# Designing a minibinder against Protein ApaG

The target is Protein ApaG.

Target sequence: MYKAETRGITVTVEPRFVEEESSPGESRYFFAYTVEIVNNGSEQVQLRSRHWRIIDGRGACQEVRGAGVVGKQPVLEPGESFSYTSGCPLTTPDGLMAGSYTMSTVGGESFEAEIPAFSLDSPHLRRVVH

Starting binder sequence: MTEYKLKIRGYDVTLQVYRVGELSLYVGFLGNDIIFKYLQPPFPLAEFEEKYRKALEAGVDFLKEEERKQ

Computed backbone of the complex, before any changes:
């Protein structure tokens, strides 16, 4: 369980490896991640867009941006939450993700809510034994 | 996972579709680079390209411009 907080917005991420959508022999490793976003602050916010950085096991970095999540731009009143599960295909058995959501307030201010950095780990990672 | 080939801006784009519960994750690749990633209810592939053509084109255009800067 990975967690970060920005201006009362708490982002929690739980990653898992999905064997059924993976094929290690074809260098395909699929990870699901469940995100929970809770507005513990005092003002309404709306999720506008997402920005992800993805680093694979070889250190190659990619960025993914998009409007909303799950085809939505959720509006969160104080105390409300929104959860969704998405995924990330890698060509390595491990990697790292981090990012942010662009949020807006009723007054028109925009800010970035942090997505905690989290590791993507599969049972197919080759171990180094010393 | 189900894989399809698309032609976007004259380039070969590989579309991989993963099942995530009741939803599908659509991931577009140009080579090994992700240029498109959206999670939504499953819908016909024929409608996918029409709905997301501009996003796919923007992803290709962005990646090709970044390659020119190197």
């Amino acid at each position: 369980m990975y967690k970060a907080e920005t201006r009362g917005i708490t982002v929690t991420v739980e990653p898992r490896f999905v064997e059924e959508e993976s094929s290690p022999g074809e260098s395909r490793y699929f990870f699901a991640y469940t995100v929970e976003i809770v507005n513990n602050g005092s003002e309404q916010v709306q999720l506008r867009s997402r920005h992800w950085r993805i680093i694979d096991g070889r250190g190659a970095c990619q960025e993914v941006r998009g409007a909303g999540v799950v085809g939505k731009q959720p509006v969160l009143e104080p105390g409300e939450s929104f959860s969704y599960t998405s995924g990330c295909p890698l060509t390595t058995p491990d990697g790292l993700m981090a990012g942010s959501y662009t949020m807006s307030t009723v007054g028109g201010e925009s800010f970035e809510a942090e997505i905690p950095a989290f590791s993507l780990d599969s049972p197919h990672l080759r171990r180094v034994v010393h | 996972m189900t894989e399809y080939k698309l032609k976007i801006r004259g380039y070969d784009v590989t579309l991989q579709v993963y099942r995530v519960g009741e939803l599908s994750l659509y991931v577009g690749f140009l080579g090994n680079d992700i240029i498109f990633k959206y999670l939504q209810p499953p819908f016909p592939l024929a409608e996918f390209e029409e709905k997301y053509r501009k996003a796919l084109e923007a992803g290709v255009d962005f990646l090709k411009e970044e390659e020119r800067k190197q």

Every structure and binding outcome here is a computer prediction rather than a measurement.

## 1. Positions 38 and 39

The first mutant makes two swaps in the binder's fourth strand: Y to E at position 38 and L to I at position 39. Y38 only grazes target R50, while L39 rests against target V70 and S86. Is this an upgrade?

Yes, a predicted upgrade, and it becomes the parent, the design on which further swaps are made. E38 forms a salt bridge with target R50 and I39 keeps the leucine's partners, though binder I34 loses a backbone hydrogen bond to target Q62. The charge pair is a plausible reason, but neither swap is tested alone.

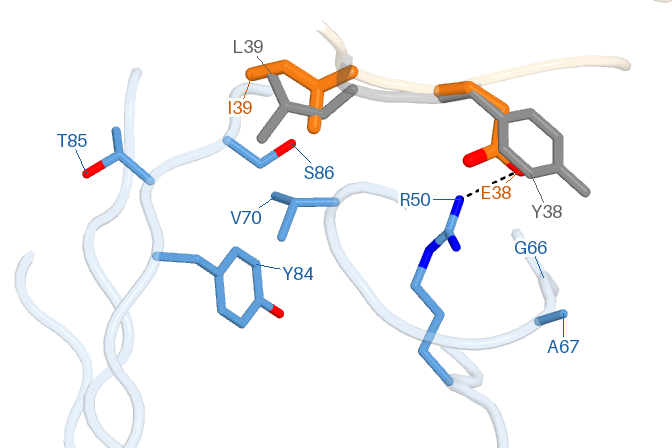
Y to E at position 38 and L to I at position 39 near target R50, V70 and S86, with old side chains gray, new ones orange and target residues blue. The close-ups each come from a single predicted structure, whose polar contacts are dashed; a bond that most other predictions lack is treated as absent in the text.

## 2. Positions 1 and 20

Binder M1, in a loop, lies against target R28 and makes a backbone hydrogen bond to target E21. V20, in the binder's second strand, touches target F30 and T85. With M to Y at position 1 and V to L at position 20, would the complex be more or less stable?

Less stable, the prediction says, so the parent stays. The mutant has no reliable placement on the target. Both new residues are bulkier, so crowding is possible, but either could be responsible.

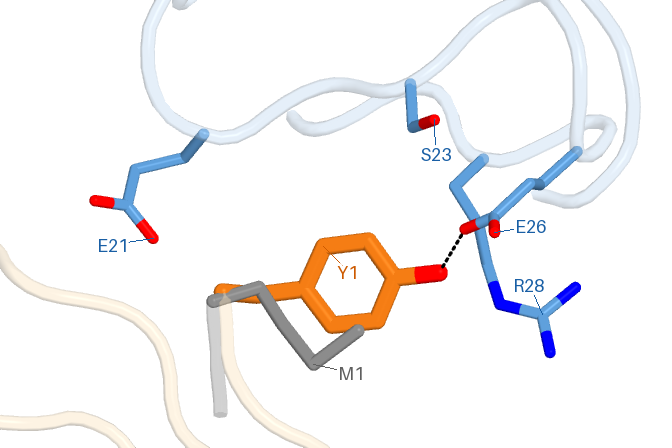
M to Y at position 1, near target E21 and R28.

## 3. Position 39

Binder I39 sits against target V70 and S86. Is I to Q at position 39 predicted to strengthen or weaken binding?

It is predicted to strengthen it, and this mutant is the new parent. Q39 keeps that packing, hydrogen-bonds to target S86 and the backbone of T85, and pairs backbone to backbone with target G71. Elsewhere, binder L23 reaches target V70, and binder I34 regains its bond to target Q62 as binder D33 loses its own. Glutamine's amide probably suits the polar groups around this spot.

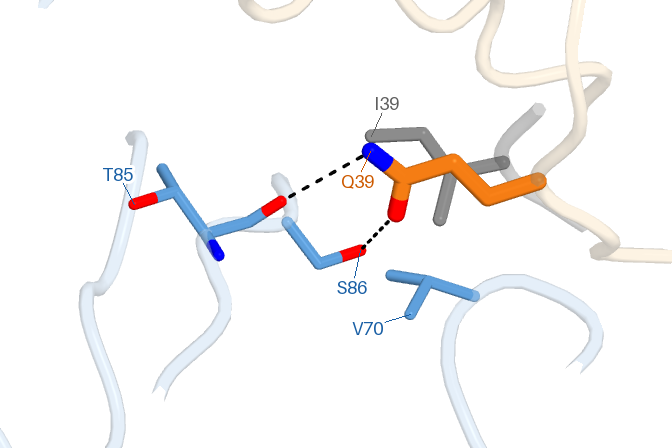
I to Q at position 39, with target V70, T85 and S86.

## 4. Positions 18 and 20

In the binder's second strand, Y18 nestles among target E21, R28, F30 and P89, and V20 meets target F30, T85 and S86. Suppose someone claims that Y to W at position 18 with V to N at position 20 would impair recognition. True?

True: predicted recognition suffers badly, no convincing complex emerges, and the parent stays. Tryptophan may be too large, or asparagine too polar beside target F30; this mutant cannot tell us which.

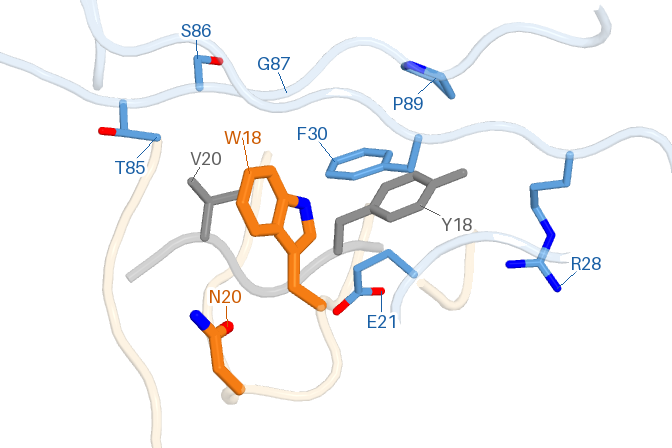
Y to W at position 18 and V to N at position 20, with target E21, R28, F30, T85 and P89.

## 5. Position 37

Binder K37, in the fourth strand, hydrogen-bonds to target Y33 and the backbone of G87, leans on target V64, and makes a backbone hydrogen bond to target R50. Could you say whether K to E at position 37 is likely to hurt the interaction?

No, the predicted interaction stays about the same, and the parent is kept. E37 gives up the bonds to target Y33 and G87, retains the rest, and adds a salt bridge with target R50. The gain may roughly offset the losses.

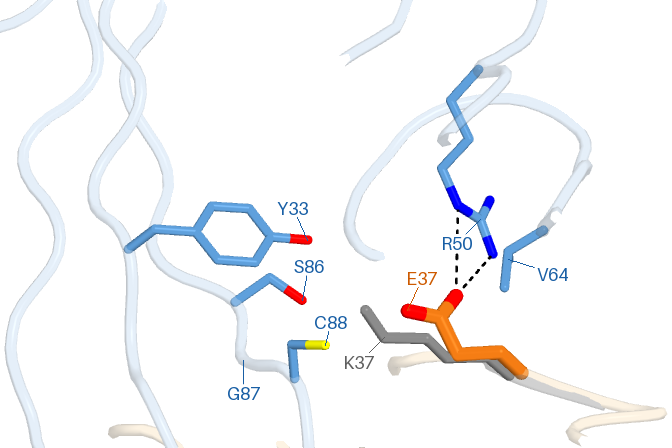
K to E at position 37, among target Y33, R50, V64 and G87.

## 6. Positions 1 and 19

Now take M to W at position 1 and R to Y at position 19. Binder M1 contacts target E21 and R28, while R19, in the binder's second strand, just brushes E21. Is this mutant worse at binding than the parent?

Yes, it is predicted to be worse, and it is dropped. W1 keeps methionine's contacts and adds packing against target E21; Y19 remains marginal. Binder E3 and D33 gain contacts with target R28 and Q62 respectively, but binder Y18 loses target R28, and binder V20 loses target F30 and T85. That second-strand packing may matter more than the additions.

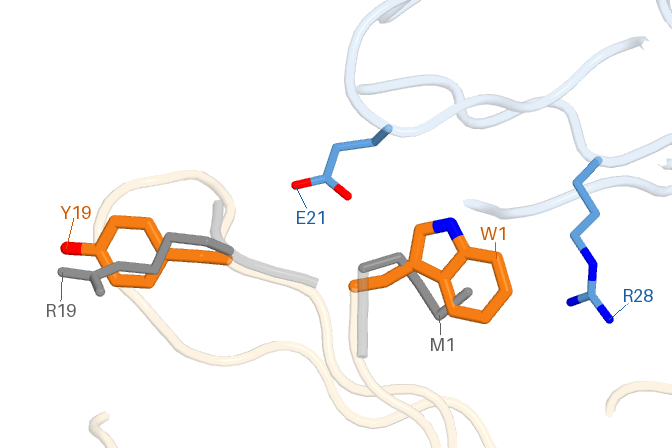
M to W at position 1 and R to Y at position 19, beside target E21 and R28.

## 7. Position 38

Binder E38 holds the salt bridge with target R50. Is E to P at position 38 an upgrade?

No, it is a large predicted downgrade, and the parent stands. The binder's position becomes uncertain. Proline removes the charge and also lacks the backbone NH used in strand pairing, so it plausibly harms both the contact and the strand.

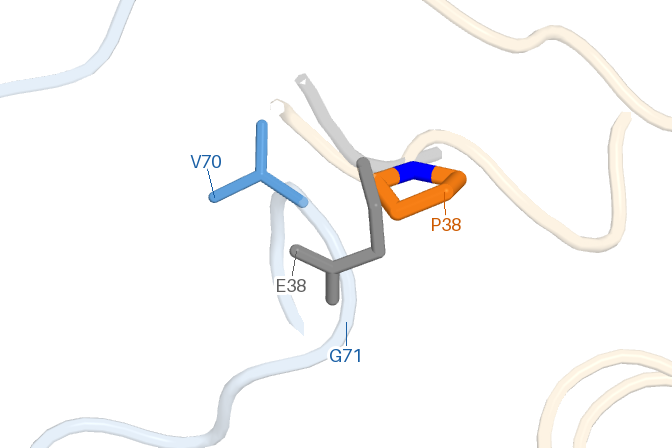
E to P at position 38, with the old binder laid onto the new pose near target V70 and G71.

## 8. Positions 33 and 39

In the binder's fourth strand, D33 hardly reaches target Q62, while Q39 touches target V70 and hydrogen-bonds to G71, T85 and S86. With D to R at position 33 and Q to I at position 39, would the complex be more or less stable?

More stable, as modelled, and this becomes the parent. I39 lies against target V70 and S86 without glutamine's hydrogen bonds, and R33 still only skims target Q62. Binder V20 and L23 lose their contacts with target S86 and V70 respectively.

Notice that this design differs from the first mutant only at position 33, and it beats a parent that had already beaten that mutant. Arginine therefore helps the prediction when I39 is present, although the contacts do not explain why.

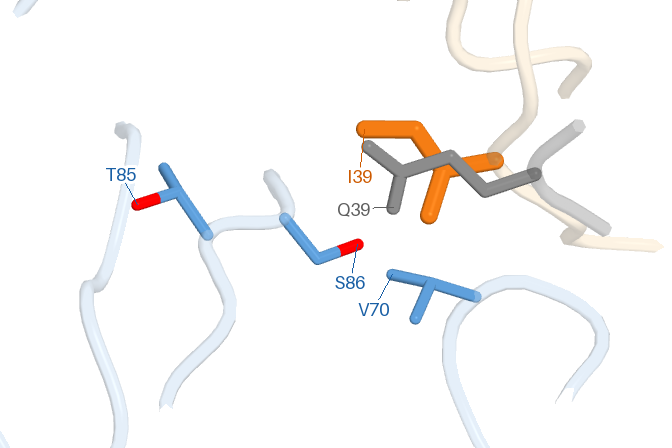
Q to I at position 39, with target V70, T85 and S86.

## 9. Position 36

Binder F36, in the fourth strand, has no lasting contact with the target. Is F to E at position 36 predicted to strengthen or weaken binding?

It is predicted to weaken it, so the parent remains. E36 makes no stable contact either. Binder N32 gains a backbone hydrogen bond to target Q62 and binder K37 reaches target C88, while binder V20 loses target T85. These shifts offer no clear explanation; perhaps the phenylalanine supports the binder's own fold.

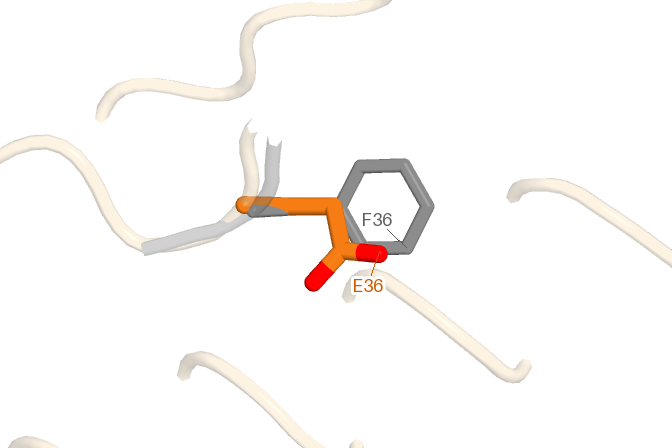
F to E at position 36, with no target residue close enough to be drawn.

## 10. Position 25

Binder L25, in the third strand, presses against target F30 and G87. Here is a claim: L to R at position 25 would impair recognition. True?

True, and severely so in the prediction, which finds no dependable bound arrangement. The swap is discarded. An aromatic ring and a glycine probably favor leucine's nonpolar surface, whereas a buried arginine would shed water with little compensation.

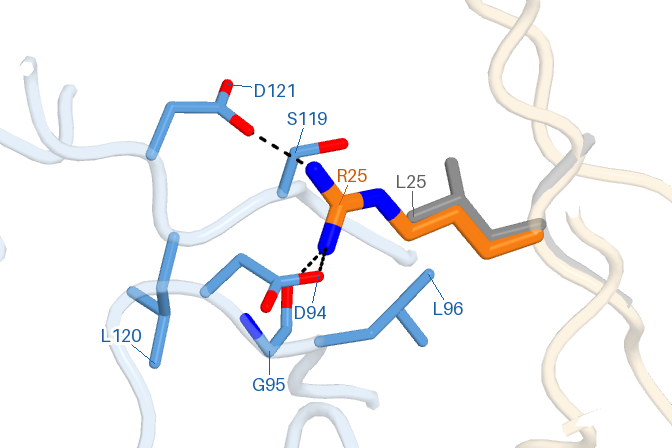
L to R at position 25, with the old binder laid onto the new pose near target D94, L96 and D121.

## 11. Positions 18 and 29

Binder Y18 contacts target E21, R28, F30 and P89, and binder F29, in the third strand, lightly touches that same proline. Would you expect Y to I at position 18 with F to M at position 29 to hurt the interaction?

Yes, it is predicted to hurt greatly, and the parent is retained. No trustworthy complex is available to inspect. Losing the well-surrounded ring at position 18 seems the likelier cause, though the methionine may contribute.

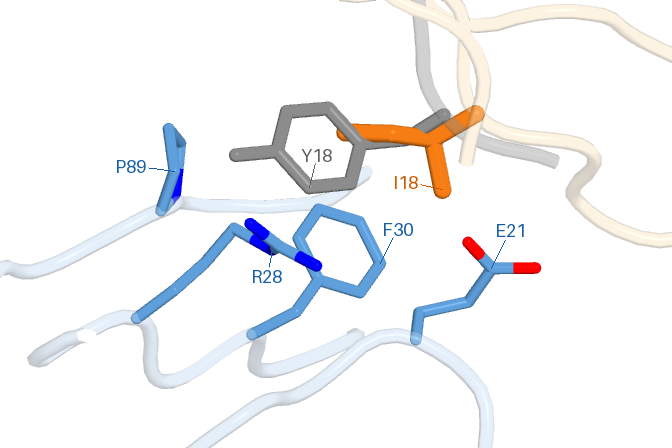
Y to I at position 18, among target E21, R28, F30 and P89.

## 12. Positions 1 and 38

Consider M to D at position 1 and E to W at position 38. Binder M1 meets target E21 and R28, and binder E38 pairs with target R50. Is this mutant worse at binding than the parent?

Yes, computed binding is far worse, with no settled placement, and neither swap is kept. Tryptophan cannot form the salt bridge, and aspartate might be repelled by target E21, but their effects cannot be separated.

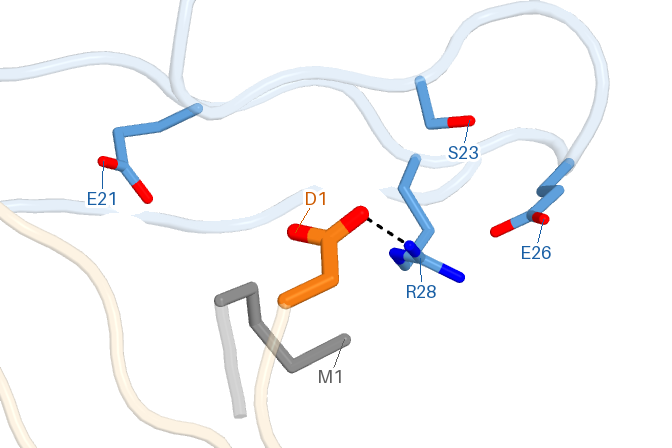
M to D at position 1, near target E21, E26 and R28.

## 13. Positions 34 and 39

In the binder's fourth strand, I34 rests on target Q62 and V64, with a backbone hydrogen bond to Q62, and I39 touches target V70 and S86. Is I to T at position 34 with I to L at position 39 an upgrade?

No, it is a steep predicted downgrade, and the parent carries on. T34 keeps the backbone bond and the contact with target V64, but trades packing on Q62 for another hydrogen bond. L39 keeps the same partners. Binder K37 loses its bond to target Y33, while binder V20 gains target S86. Reduced nonpolar contact at 34 or the altered shape at 39 could matter, though such modest changes hardly explain so large a drop.

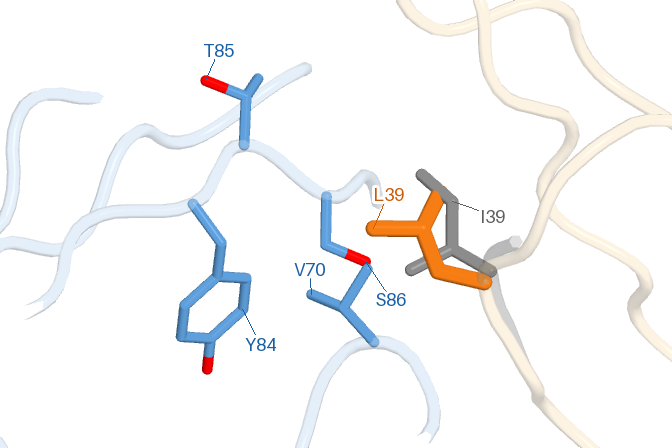
I to L at position 39, with target V70, Y84, T85 and S86.

## 14. Positions 37 and 38

Binder K37 engages target Y33, R50, V64 and G87, and binder E38 bridges to R50. If K to L at position 37 and E to P at position 38 went in, would the complex be more or less stable?

Much less stable, by prediction, so both are left behind. L37 keeps the backbone bond to target R50 and settles against target W52, I54 and V64, while P38 makes a backbone hydrogen bond to target S86. Packing also shifts at binder positions 20, 23, 25 and 39. The new contacts apparently cannot make up for losing the salt bridge and lysine's bonds to target Y33 and G87. Proline already fared badly alone, so leucine's own effect remains unknown.

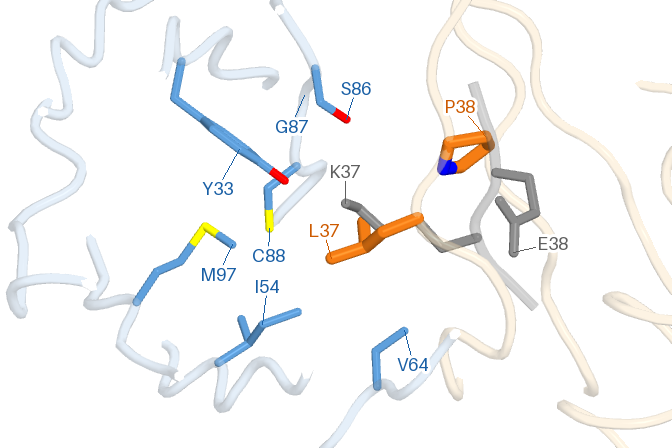
K to L at position 37 and E to P at position 38, near target Y33, I54, V64 and S86.

## 15. Position 18

Return to binder Y18, surrounded by target E21, R28, F30 and P89. Is Y to Q at position 18 predicted to strengthen or weaken binding?

It is predicted to weaken it sharply, leaving no credible docked structure, and the parent is unchanged. This time position 18 changes alone. A flexible amide probably cannot replace a broad ring against the target's phenylalanine, proline and arginine.

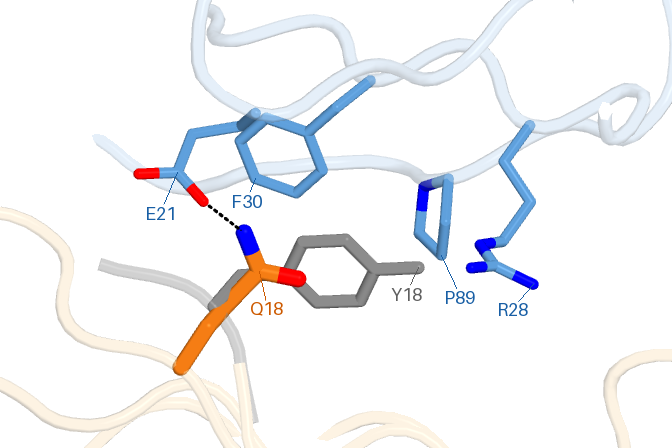
Y to Q at position 18, among target E21, R28, F30 and P89.

## 16. Position 18

Y to F at position 18 removes only the hydroxyl from the binder ring that meets target E21, R28, F30 and P89. Someone says this would impair recognition. True?

True: predicted recognition is impaired, though less than with glutamine, and tyrosine stays. F18 keeps the same neighbors, but binder R19 loses its backbone hydrogen bond to target E21. The ring seems to supply the packing, while the hydroxyl may help position this region.

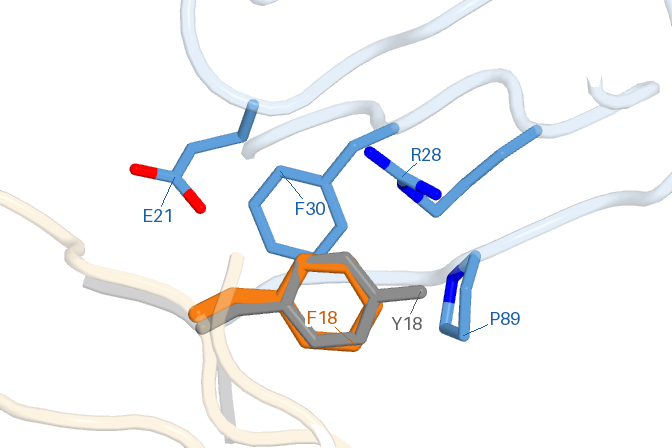
Y to F at position 18, among target E21, R28, F30 and P89.

## What does ApaG want from a binder?

The best design is the eighth mutant, predicted to bind far better than the start, with a confidently modelled interface. It carries D to R at position 33, Y to E at position 38 and L to I at position 39.

Final binder sequence: MTEYKLKIRGYDVTLQVYRVGELSLYVGFLGNRIIFKEIQPPFPLAEFEEKYRKALEAGVDFLKEEERKQ

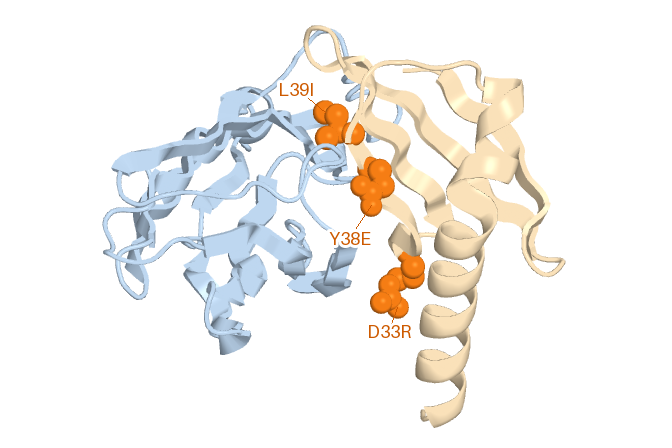
The whole final complex, with the target pale blue, the binder pale orange and side chains that differ from the start as orange spheres.

Around target F30 and P89, the predictions favor tyrosine at binder position 18, supported by nonpolar V20, L25 and V27. Binder M1 and R19 add backbone hydrogen bonds to target E21.

Along the binder's fourth strand, they favor a design with I34 against target Q62 and V64, and an acidic residue at 38 facing target R50. Position 37 accepts lysine or glutamate. At 39, beside target V70 and S86, glutamine beats isoleucine as a single swap, yet the best design pairs isoleucine with arginine at 33; glutamine with that arginine is untested.

The predictions argue against replacing the binder's Y18, putting arginine at 25 or proline at 38, and introducing glutamate at 36, even though that position has no regular partner on the target. They also disfavor T34 together with L39 and the tested replacements at positions 1 and 20, although these appear only in paired swaps.